Nanobody designs against the sulfurtransferase TusB

The target is TusB from Gammaproteobacteria: MTLHLIQRSPFSNSALKDCLNIIDSQDSILLMEDGVYGLQHSLMQQTKLTAYALQEDMTARGLTSKNSIKEIDYCEFVNLCSQHQHVISWY

The starting nanobody, numbered sequentially along its chain, is: QVQLQESGGGLVQAGGSLRLSCAASGRISSNATLGWFRKAPGKEREFVAAIKLKRDKTYYADSVKGRFAFSRDNAKNTVYLQMNSLKPEDTAVYYCVALGEEKESPRGYLLEIYWGQGTQVTVSS

This is the structural model for those sequences.
């Protein structure tokens, strides 16, 4: 199981698209930094994977969570990292 | 490669204080996160506290807020966890963790995660 960190906006960068092309069905996605703009992108509507978004990055950008994407704080982020075999960042 | 060495654990009565240390050897990114987890018998490992090194921003589990505090010594590459008003429920092995460097890989940038060996904290009633 791998946790994928999306750190760039899907509106200006291919990070999310590239991740989704190679992601396994048992992996999870975390939107952080500018990657939280993925909350507004159709690519996140098409995925059935477990997905999270970092609360502090959403708040800094005035974003609200979608029903299928869990808002987590930094404590929960550190926990998620510790619970996955691998953590991969996408820029 | 990073190695983490915890120290400062021990036996203390309820209401007492302990100061944990985590010394890092090797290179730690200025963007790293250092943290503490704890494992009590019969319980899952749980998050205690973390610090983002770049801006010294600290995060605490709700169960320890107001009682535990981070500090660090940049010259010694060491972080500290001051634990005050200790309770029997704080009894656990405490592990230092580092979310360290990202390394380029075929599938993106791999985040290196390092764990210490643990230090026992025992709080008697």
């Amino acid at each position: 199981m791998t946790l994928h960190l999306i750190q760039r906006s899907p509106f200006s960068n291919s990070a999310l698209k590239d991740c989704l092309n190679i992601i396994d069905s048992q992996d999870s996605i975390l939107l952080m930094e500018d990657g939280v703009y993925g909350l507004q992108h159709s690519l996140m509507q098409q995925t059935k994977l477990t997905a999270y978004a970092l609360q502090e990055d959403m708040t800094a950008r005035g974003l609200t969570s979608k029903n299928s994407i869990k808002e987590i704080d930094y404590c929960e982020f550190v926990n998620l990292c510790s619970q996955h075999q691998h953590v991969i960042s996408w820029y | 490669q990073v190695q983490l060495q915890e120290s400062g654990g021990g036996l203390v009565q309820a209401g007492g204080s302990l100061r944990l240390s985590c010394a890092a050897s090797g290179r730690i990114s200025s963007n790293a996160t250092l943290g503490w987890f704890r494992k009590a018998p019969g319980k899952e490992r749980e998050f205690v506290a973390a610090i983002k090194l770049k801006r010294d921003k600290t995060y605490y589990a709700d169960s320890v807020k107001g009682r535990f505090a981070f500090s660090r010594d940049n010259a010694k590459n060491t972080v500290y966890l001051q634990m005050n008003s200790l309770k029997p429920e704080d009894t656990a092995v405490y592990y230092c963790v580092a979310l360290g460097e990202e390394k380029e890989s075929p599938r993106g940038y791999l985040l290196e995660i390092y764990w210490g060996q643990g230090t026992q904290v025992t709080v008697s009633s």

All structures and binding effects described here are predicted by computation, and none is measured.

Q: The first design changes the binder's CDR3, L to Y at position 110 and I to Y at 113. L110 grazes target H86, V87 and I88, while I113 packs against target C81. How does it compare with the starting baseline?

A: It ranks lower and has no reliable pose. The bulky rings may fit poorly, but neither edit can be singled out.

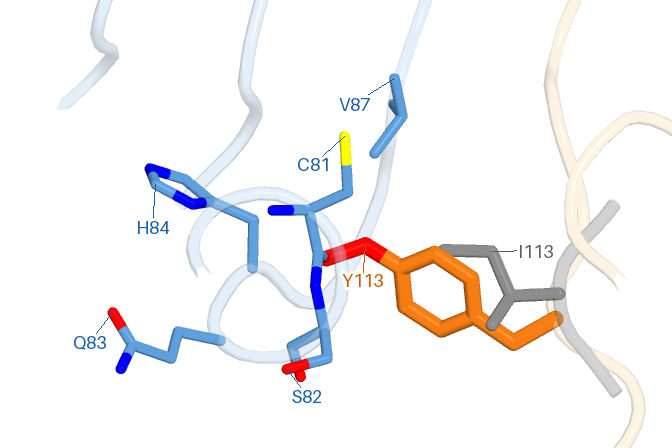
I to Y at 113 near target C81, S82 and V87, with the old side chain gray, the new one orange and target residues blue. Dashes in these pictures mark polar contacts in a single prediction; a bond that most other predictions lack is treated as absent in the text.

Q: What about Y to W at position 59 with L to I at 110? In CDR2, Y59 hydrogen-bonds to target E56 and rests against target Y74; L110 makes only glancing contact.

A: This design ranks worse, again without a dependable pose. Tryptophan lacks tyrosine's hydroxyl, which could matter, though no contacts are available to explain the result.

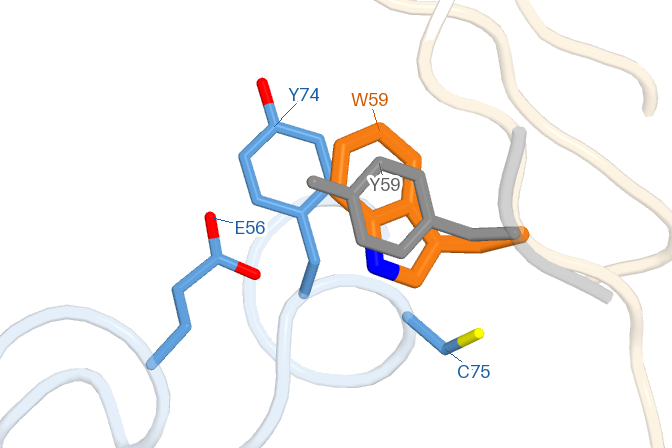
Y to W at 59 beside target E56, Y74 and C75.

Q: CDR1's T33 hydrogen-bonds to and packs against target Y74, while CDR3's R107 brushes target residues including I22 and W90. What follows from T to Y at position 33 and R to L at 107?

A: The design ranks far lower, and its placement is uncertain. A ring replacing the small threonine might crowd target Y74, but the leucine could also contribute.

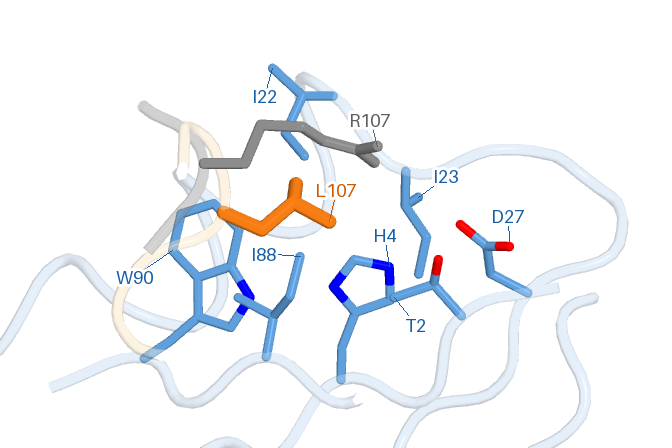
R to L at 107, overlaid on the baseline's pose, near target I22, D27 and W90.

Q: CDR2's K52 forms a salt bridge with target E56 and lies against target Y74. What does K to R at position 52 do?

A: It is predicted to improve binding greatly and becomes the baseline. R52 keeps those contacts and adds salt bridges to target E33 and D57. Arginine's broad guanidinium group probably spans this acidic cluster better than lysine's single amino group. Elsewhere, binder K54 pairs with target E33 and binder N31 bonds to target Y91, while binder E102 leaves target S89 and Y91.

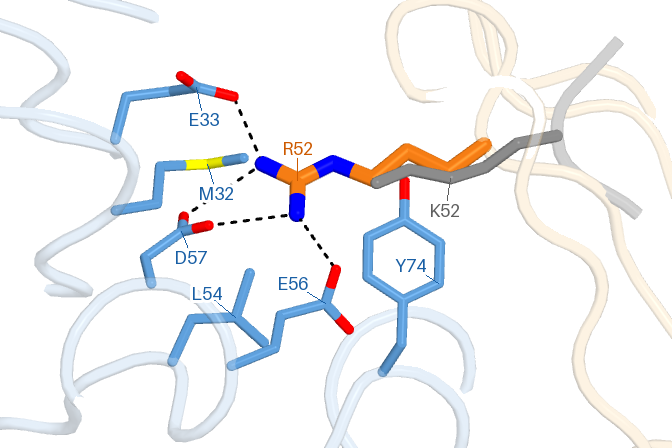
K to R at 52 among target E33, E56, D57 and Y74.

Q: The next design has R to I at position 52 and E to T at 101. R52 bridges the target's acidic cluster, and CDR3's E101 hydrogen-bonds to target S89 and Y91. Where does it rank?

A: It ranks far worse, with no trustworthy pose. Isoleucine cannot form salt bridges and threonine has less reach than glutamate, so either edit could be responsible.

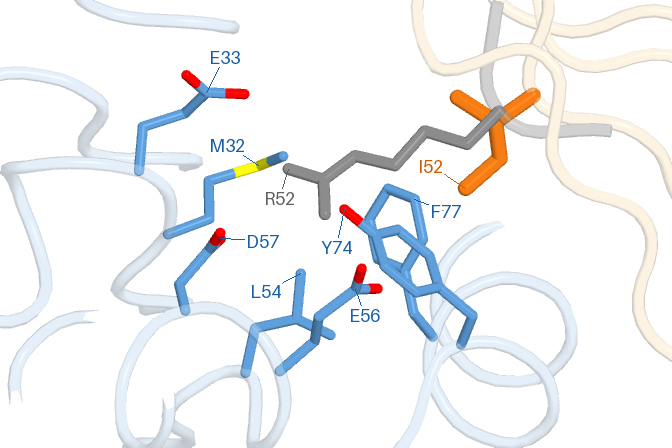
R to I at 52 near target E33, E56, D57 and Y74.

Q: What happens with Y to S at position 59 and L to E at 110? Y59 bonds to target E56 and packs against it and Y74; L110 skims target V87 and I88.

A: The pair ranks lower. S59 hardly reaches target Y74, although E110 gains a hydrogen bond to target H86 and binder K57 pairs with target E56. Losing the tyrosine's ring and hydroxyl may outweigh these gains, or glutamate may be unsuitable at 110.

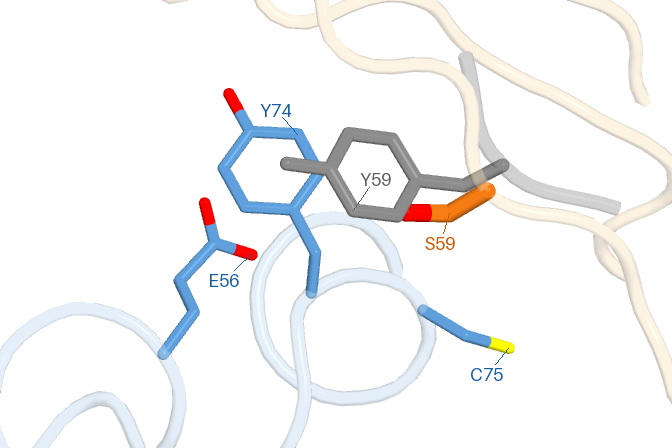
Y to S at 59 beside target E56, Y74 and C75.

Q: In CDR3, Y109 and L111 make backbone hydrogen bonds with target S89 and V87, respectively. Y109 also packs on target Y91, and L111 on target C81 and V87. How do Y to F at position 109 and L to I at 111 fare?

A: The ranking is about the same, and the baseline stays. Both backbone bonds survive, F109 still meets target Y91, and I111 packs against target V87 and S89. Pairing with this target strand uses main-chain atoms, which probably explains the tolerance for similar side chains.

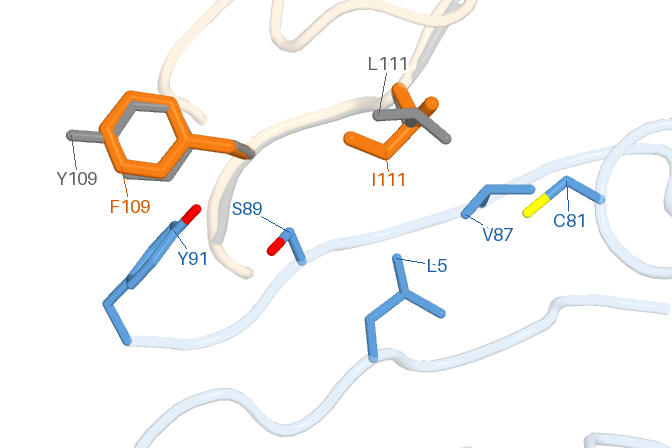
Y to F at 109 and L to I at 111 along target V87, S89 and Y91.

Q: CDR3's L99 contacts target C81, and Y109 leans on target Y91. What is the effect of L to A at position 99 with Y to N at 109?

A: Together they are predicted to impair binding. A99 has no lasting target contact, and N109 keeps its backbone bond but loses the packing on target Y91. Binder R107 also slips off target W90. The smaller side chains probably leave too little surface buried.

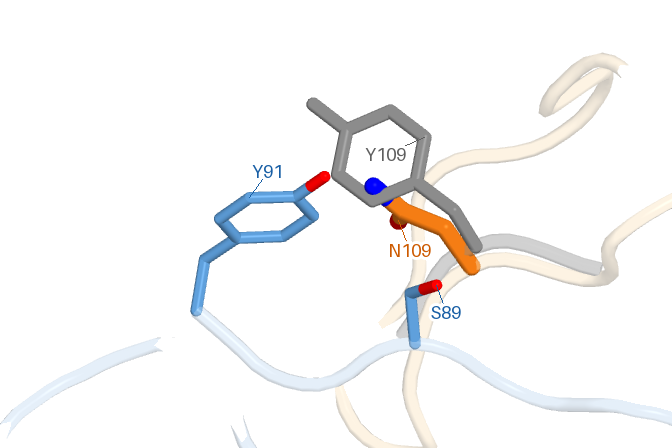
Y to N at 109 beside target S89 and Y91.

Q: What does R to I at position 52 do alone, given R52's contacts with target E33, E56, D57 and Y74?

A: It ranks far lower. I52 retains only the packing on target Y74, and binder K54 loses target E33. Binder R55 and K57 pick up salt bridges within the acidic cluster, but these apparently cannot replace arginine at 52.

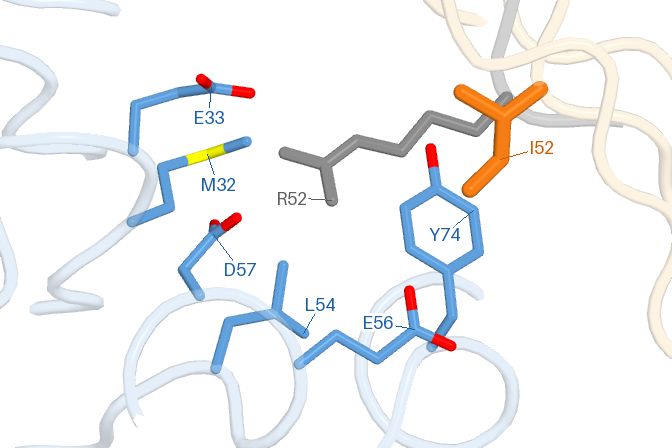
R to I at 52 facing target E33, E56, D57 and Y74.

Q: R107 now packs against target W90, and I113 against target C81. How does a design with R to F at position 107 and I to M at 113 compare?

A: It ranks higher, and both edits enter the baseline. F107 contacts target I22 and W90, M113 settles against target S82, and binder L111 adds packing on target S89. An aromatic ring plausibly suits the nonpolar patch, though the flexible methionine may share the credit.

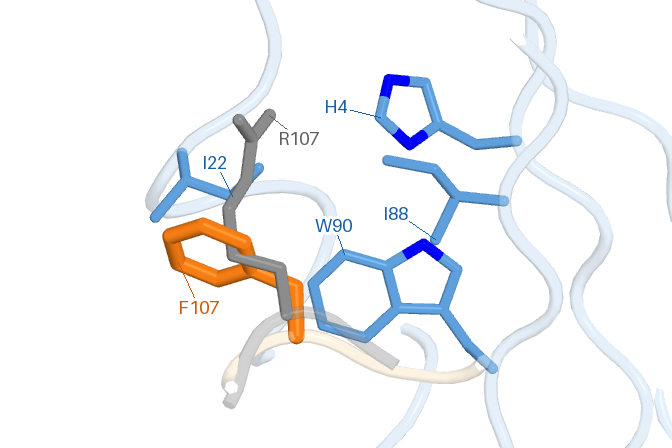
R to F at 107 near target I22, I88 and W90.

Q: Consider T to D at position 33 with R to G at 52. Both original residues touch target Y74, and R52 also bridges the acidic cluster. What is the outcome?

A: This design ranks far worse. Binder D33 preserves threonine's contacts, whereas G52 scarcely touches target Y74 and forms no salt bridges. Binder R55 pairs with target E56, but binder K54 loses its bridge to target E33. The missing arginine is the likelier cause, though added negative charge near an acidic surface may also hurt.

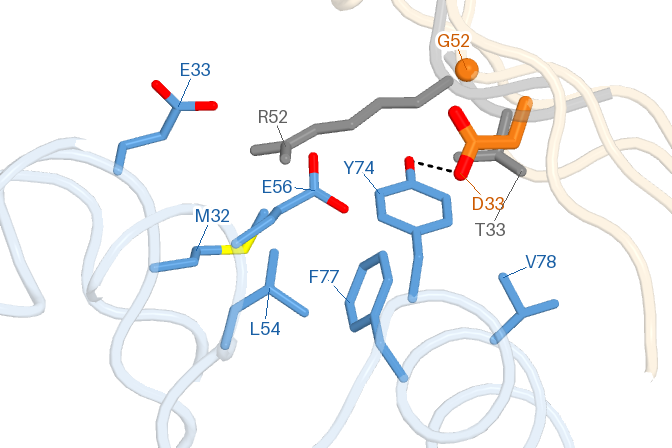
R to G at 52 and T to D at 33 near target E33, E56 and Y74.

Q: CDR2's K54 forms a salt bridge with target E33, while Y59 contacts target E56 and Y74. What comes of K to H at position 54 and Y to A at 59?

A: A large drop in rank follows. H54 makes a hydrogen bond to target E33 in place of the salt bridge, and A59 touches target Y74 and C75 but loses E56. Binder E101 also loses its bond to target S89. Both edits plausibly weaken the hold on the acidic cluster.

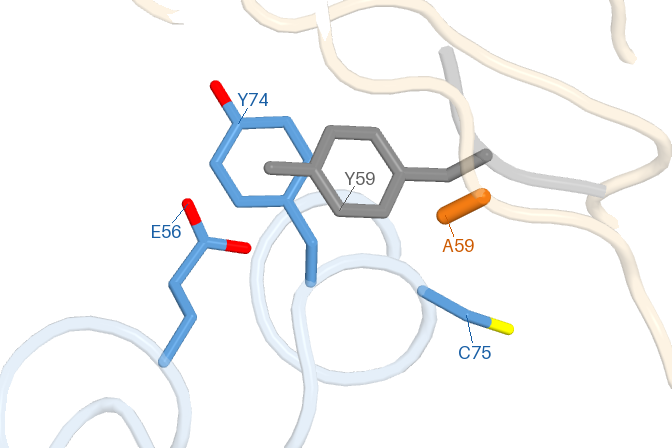
Y to A at 59 near target E56, Y74 and C75.

Q: L99 touches target C81, and L111 packs on target L5, V87 and S89. How do L to M at position 99 and L to Y at 111 perform?

A: The rank is essentially unchanged, so neither is kept. M99 reaches target F77 and V78 as well as C81, while Y111 packs on target L5, F77 and V87 and keeps its backbone bond. This region seems to accept larger side chains without rewarding the extra contact.

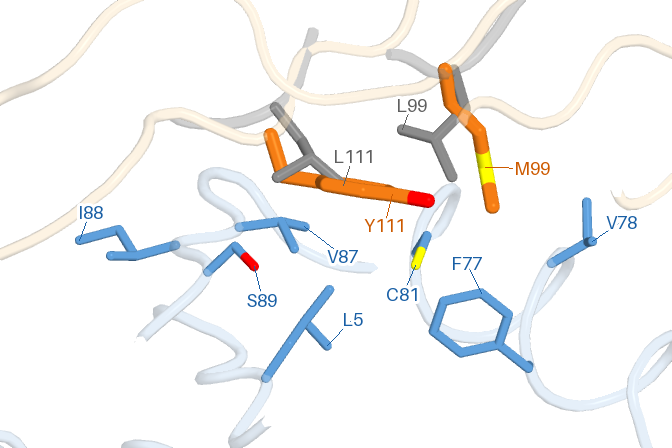
L to M at 99 and L to Y at 111 near target L5, F77, C81 and V87.

Q: CDR2's R55 pairs with target E33 but also lies near the positively charged target R61. L110 grazes target V87 and I88. What about R to Y at position 55 with L to P at 110?

A: This design ranks better and becomes the baseline. Y55 hydrogen-bonds to and packs against target E33, likely holding that residue without repelling R61. P110 makes little contact but may stiffen the loop beside its strand pairing. The gain, which could come from either edit, arrives despite binder F107 losing its packing on target W90 and binder L111 its packing on target S89.

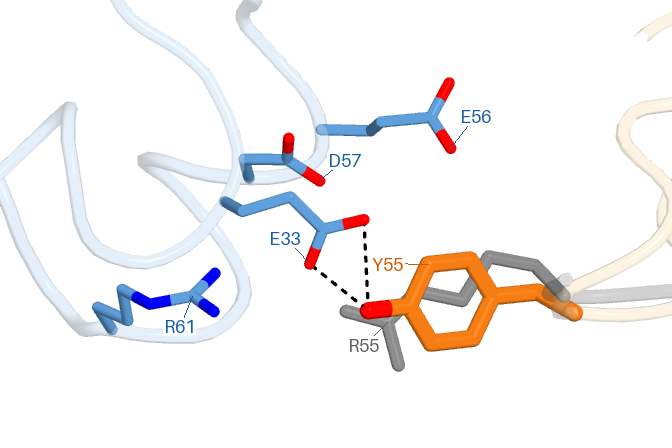
R to Y at 55 near target E33, E56, D57 and R61.

Q: With R52 still contacting target E33, E56, D57 and Y74, what does R to K at position 52 do in this baseline?

A: It is predicted to impair binding sharply. K52 keeps target E33, E56 and Y74 but misses D57. Positive charge alone appears insufficient, which points to arginine's reach and shape.

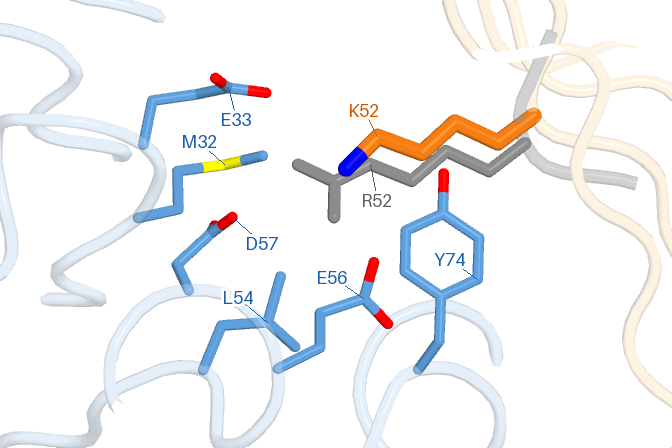
R to K at 52 among target E33, E56, D57 and Y74.

Q: L99 rests on target C81, and Y109 contacts target S89 and Y91. Where do L to P at position 99 and Y to H at 109 leave the design?

A: It ranks far lower. P99 has no stable target contact, while H109 keeps the backbone bond and packs on target S89 and Y91. Binder N31 and E101 lose their bonds to target Y91, and E101 its bond to S89, though binder E102 now reaches Y91. Proline may distort the base of CDR3, but its effect cannot be separated from histidine's.

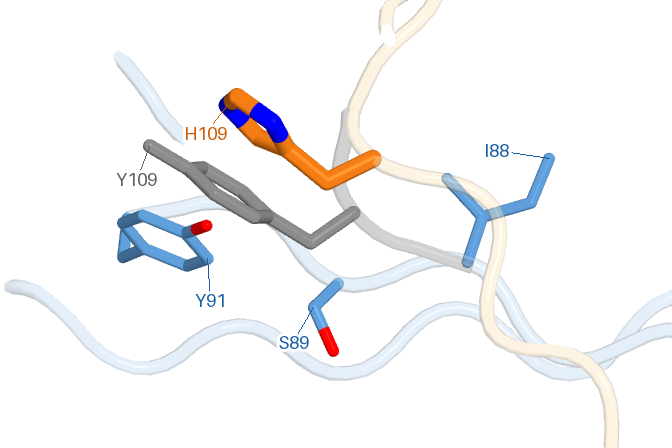
Y to H at 109 beside target I88, S89 and Y91.

Q: P110 only brushes target V87 and I88. What is the effect of P to M at position 110?

A: The design ranks worse. M110 packs against target H86 and I88, and binder F107 and L111 regain packing, but the hydrogen bonds from binder N31 to target Y91 and binder E101 to target S89 disappear. Proline's control of loop shape probably matters more here than side-chain contact.

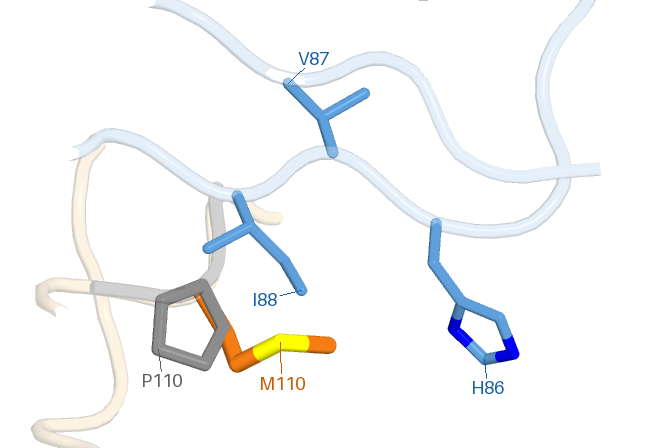
P to M at 110 near target H86, V87 and I88.

Q: Y55 bonds to and packs on target E33, while F107 lightly touches target I88 and W90. How do Y to N at position 55 and F to Y at 107 compare?

A: They rank lower. N55 has no persistent target contact, and Y107 stays as peripheral as phenylalanine. Binder R52 also loses target D57, and binder N31 loses target Y91. Asparagine is probably too short to replace the tyrosine, although the edit at 107 may contribute.

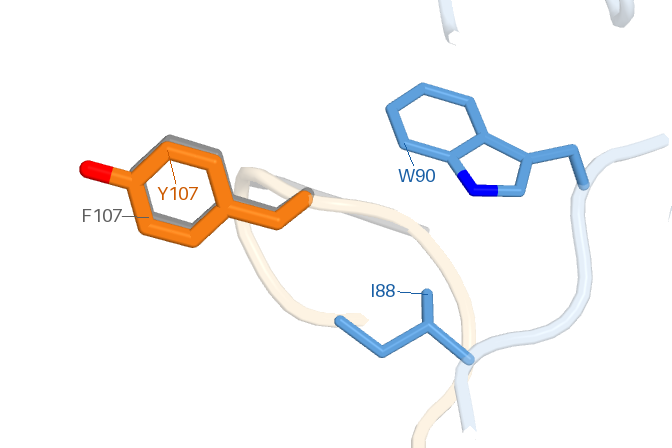
F to Y at 107 near target I88 and W90.

The best design overall carries K to R at position 52, R to Y at 55, R to F at 107, L to P at 110 and I to M at 113. It ranks far higher than the start and has a confidently predicted interface.

Its sequence is: QVQLQESGGGLVQAGGSLRLSCAASGRISSNATLGWFRKAPGKEREFVAAIRLKYDKTYYADSVKGRFAFSRDNAKNTVYLQMNSLKPEDTAVYYCVALGEEKESPFGYPLEMYWGQGTQVTVSS

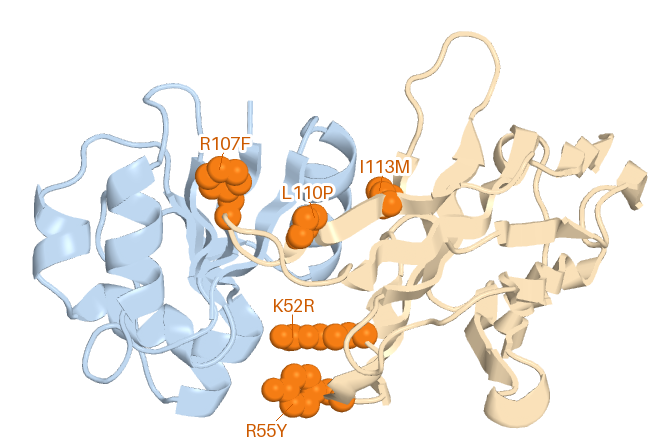
The final complex, with the target pale blue, the binder pale orange and side chains that differ from the start shown as orange spheres.

The predictions most clearly favor arginine at binder position 52, spanning target E33, E56 and D57. Around it they favor lysine at 54 and tyrosines at 55 and 59, although these were only changed alongside other edits. Binder T33 contacts target Y74, while framework F37 and F47, never varied, cover the target helix around V78.

In CDR3, the predictions favor backbone pairing from binder positions 109 and 111 to target S89 and V87, with an aromatic ring at 109, a sizeable hydrophobic side chain at 111 and proline between them. Leucine or methionine at 99 covers target C81, and binder N31 and E101 supply hydrogen bonds to target Y91. Phenylalanine at 107 and methionine at 113 are supported only as a pair.

The predictions argue against replacing binder R52, even with lysine, and, less firmly, against small side chains at 55, 59 or 99 and proline at 99. Extra packing is not expected to help when it costs the surrounding polar contacts.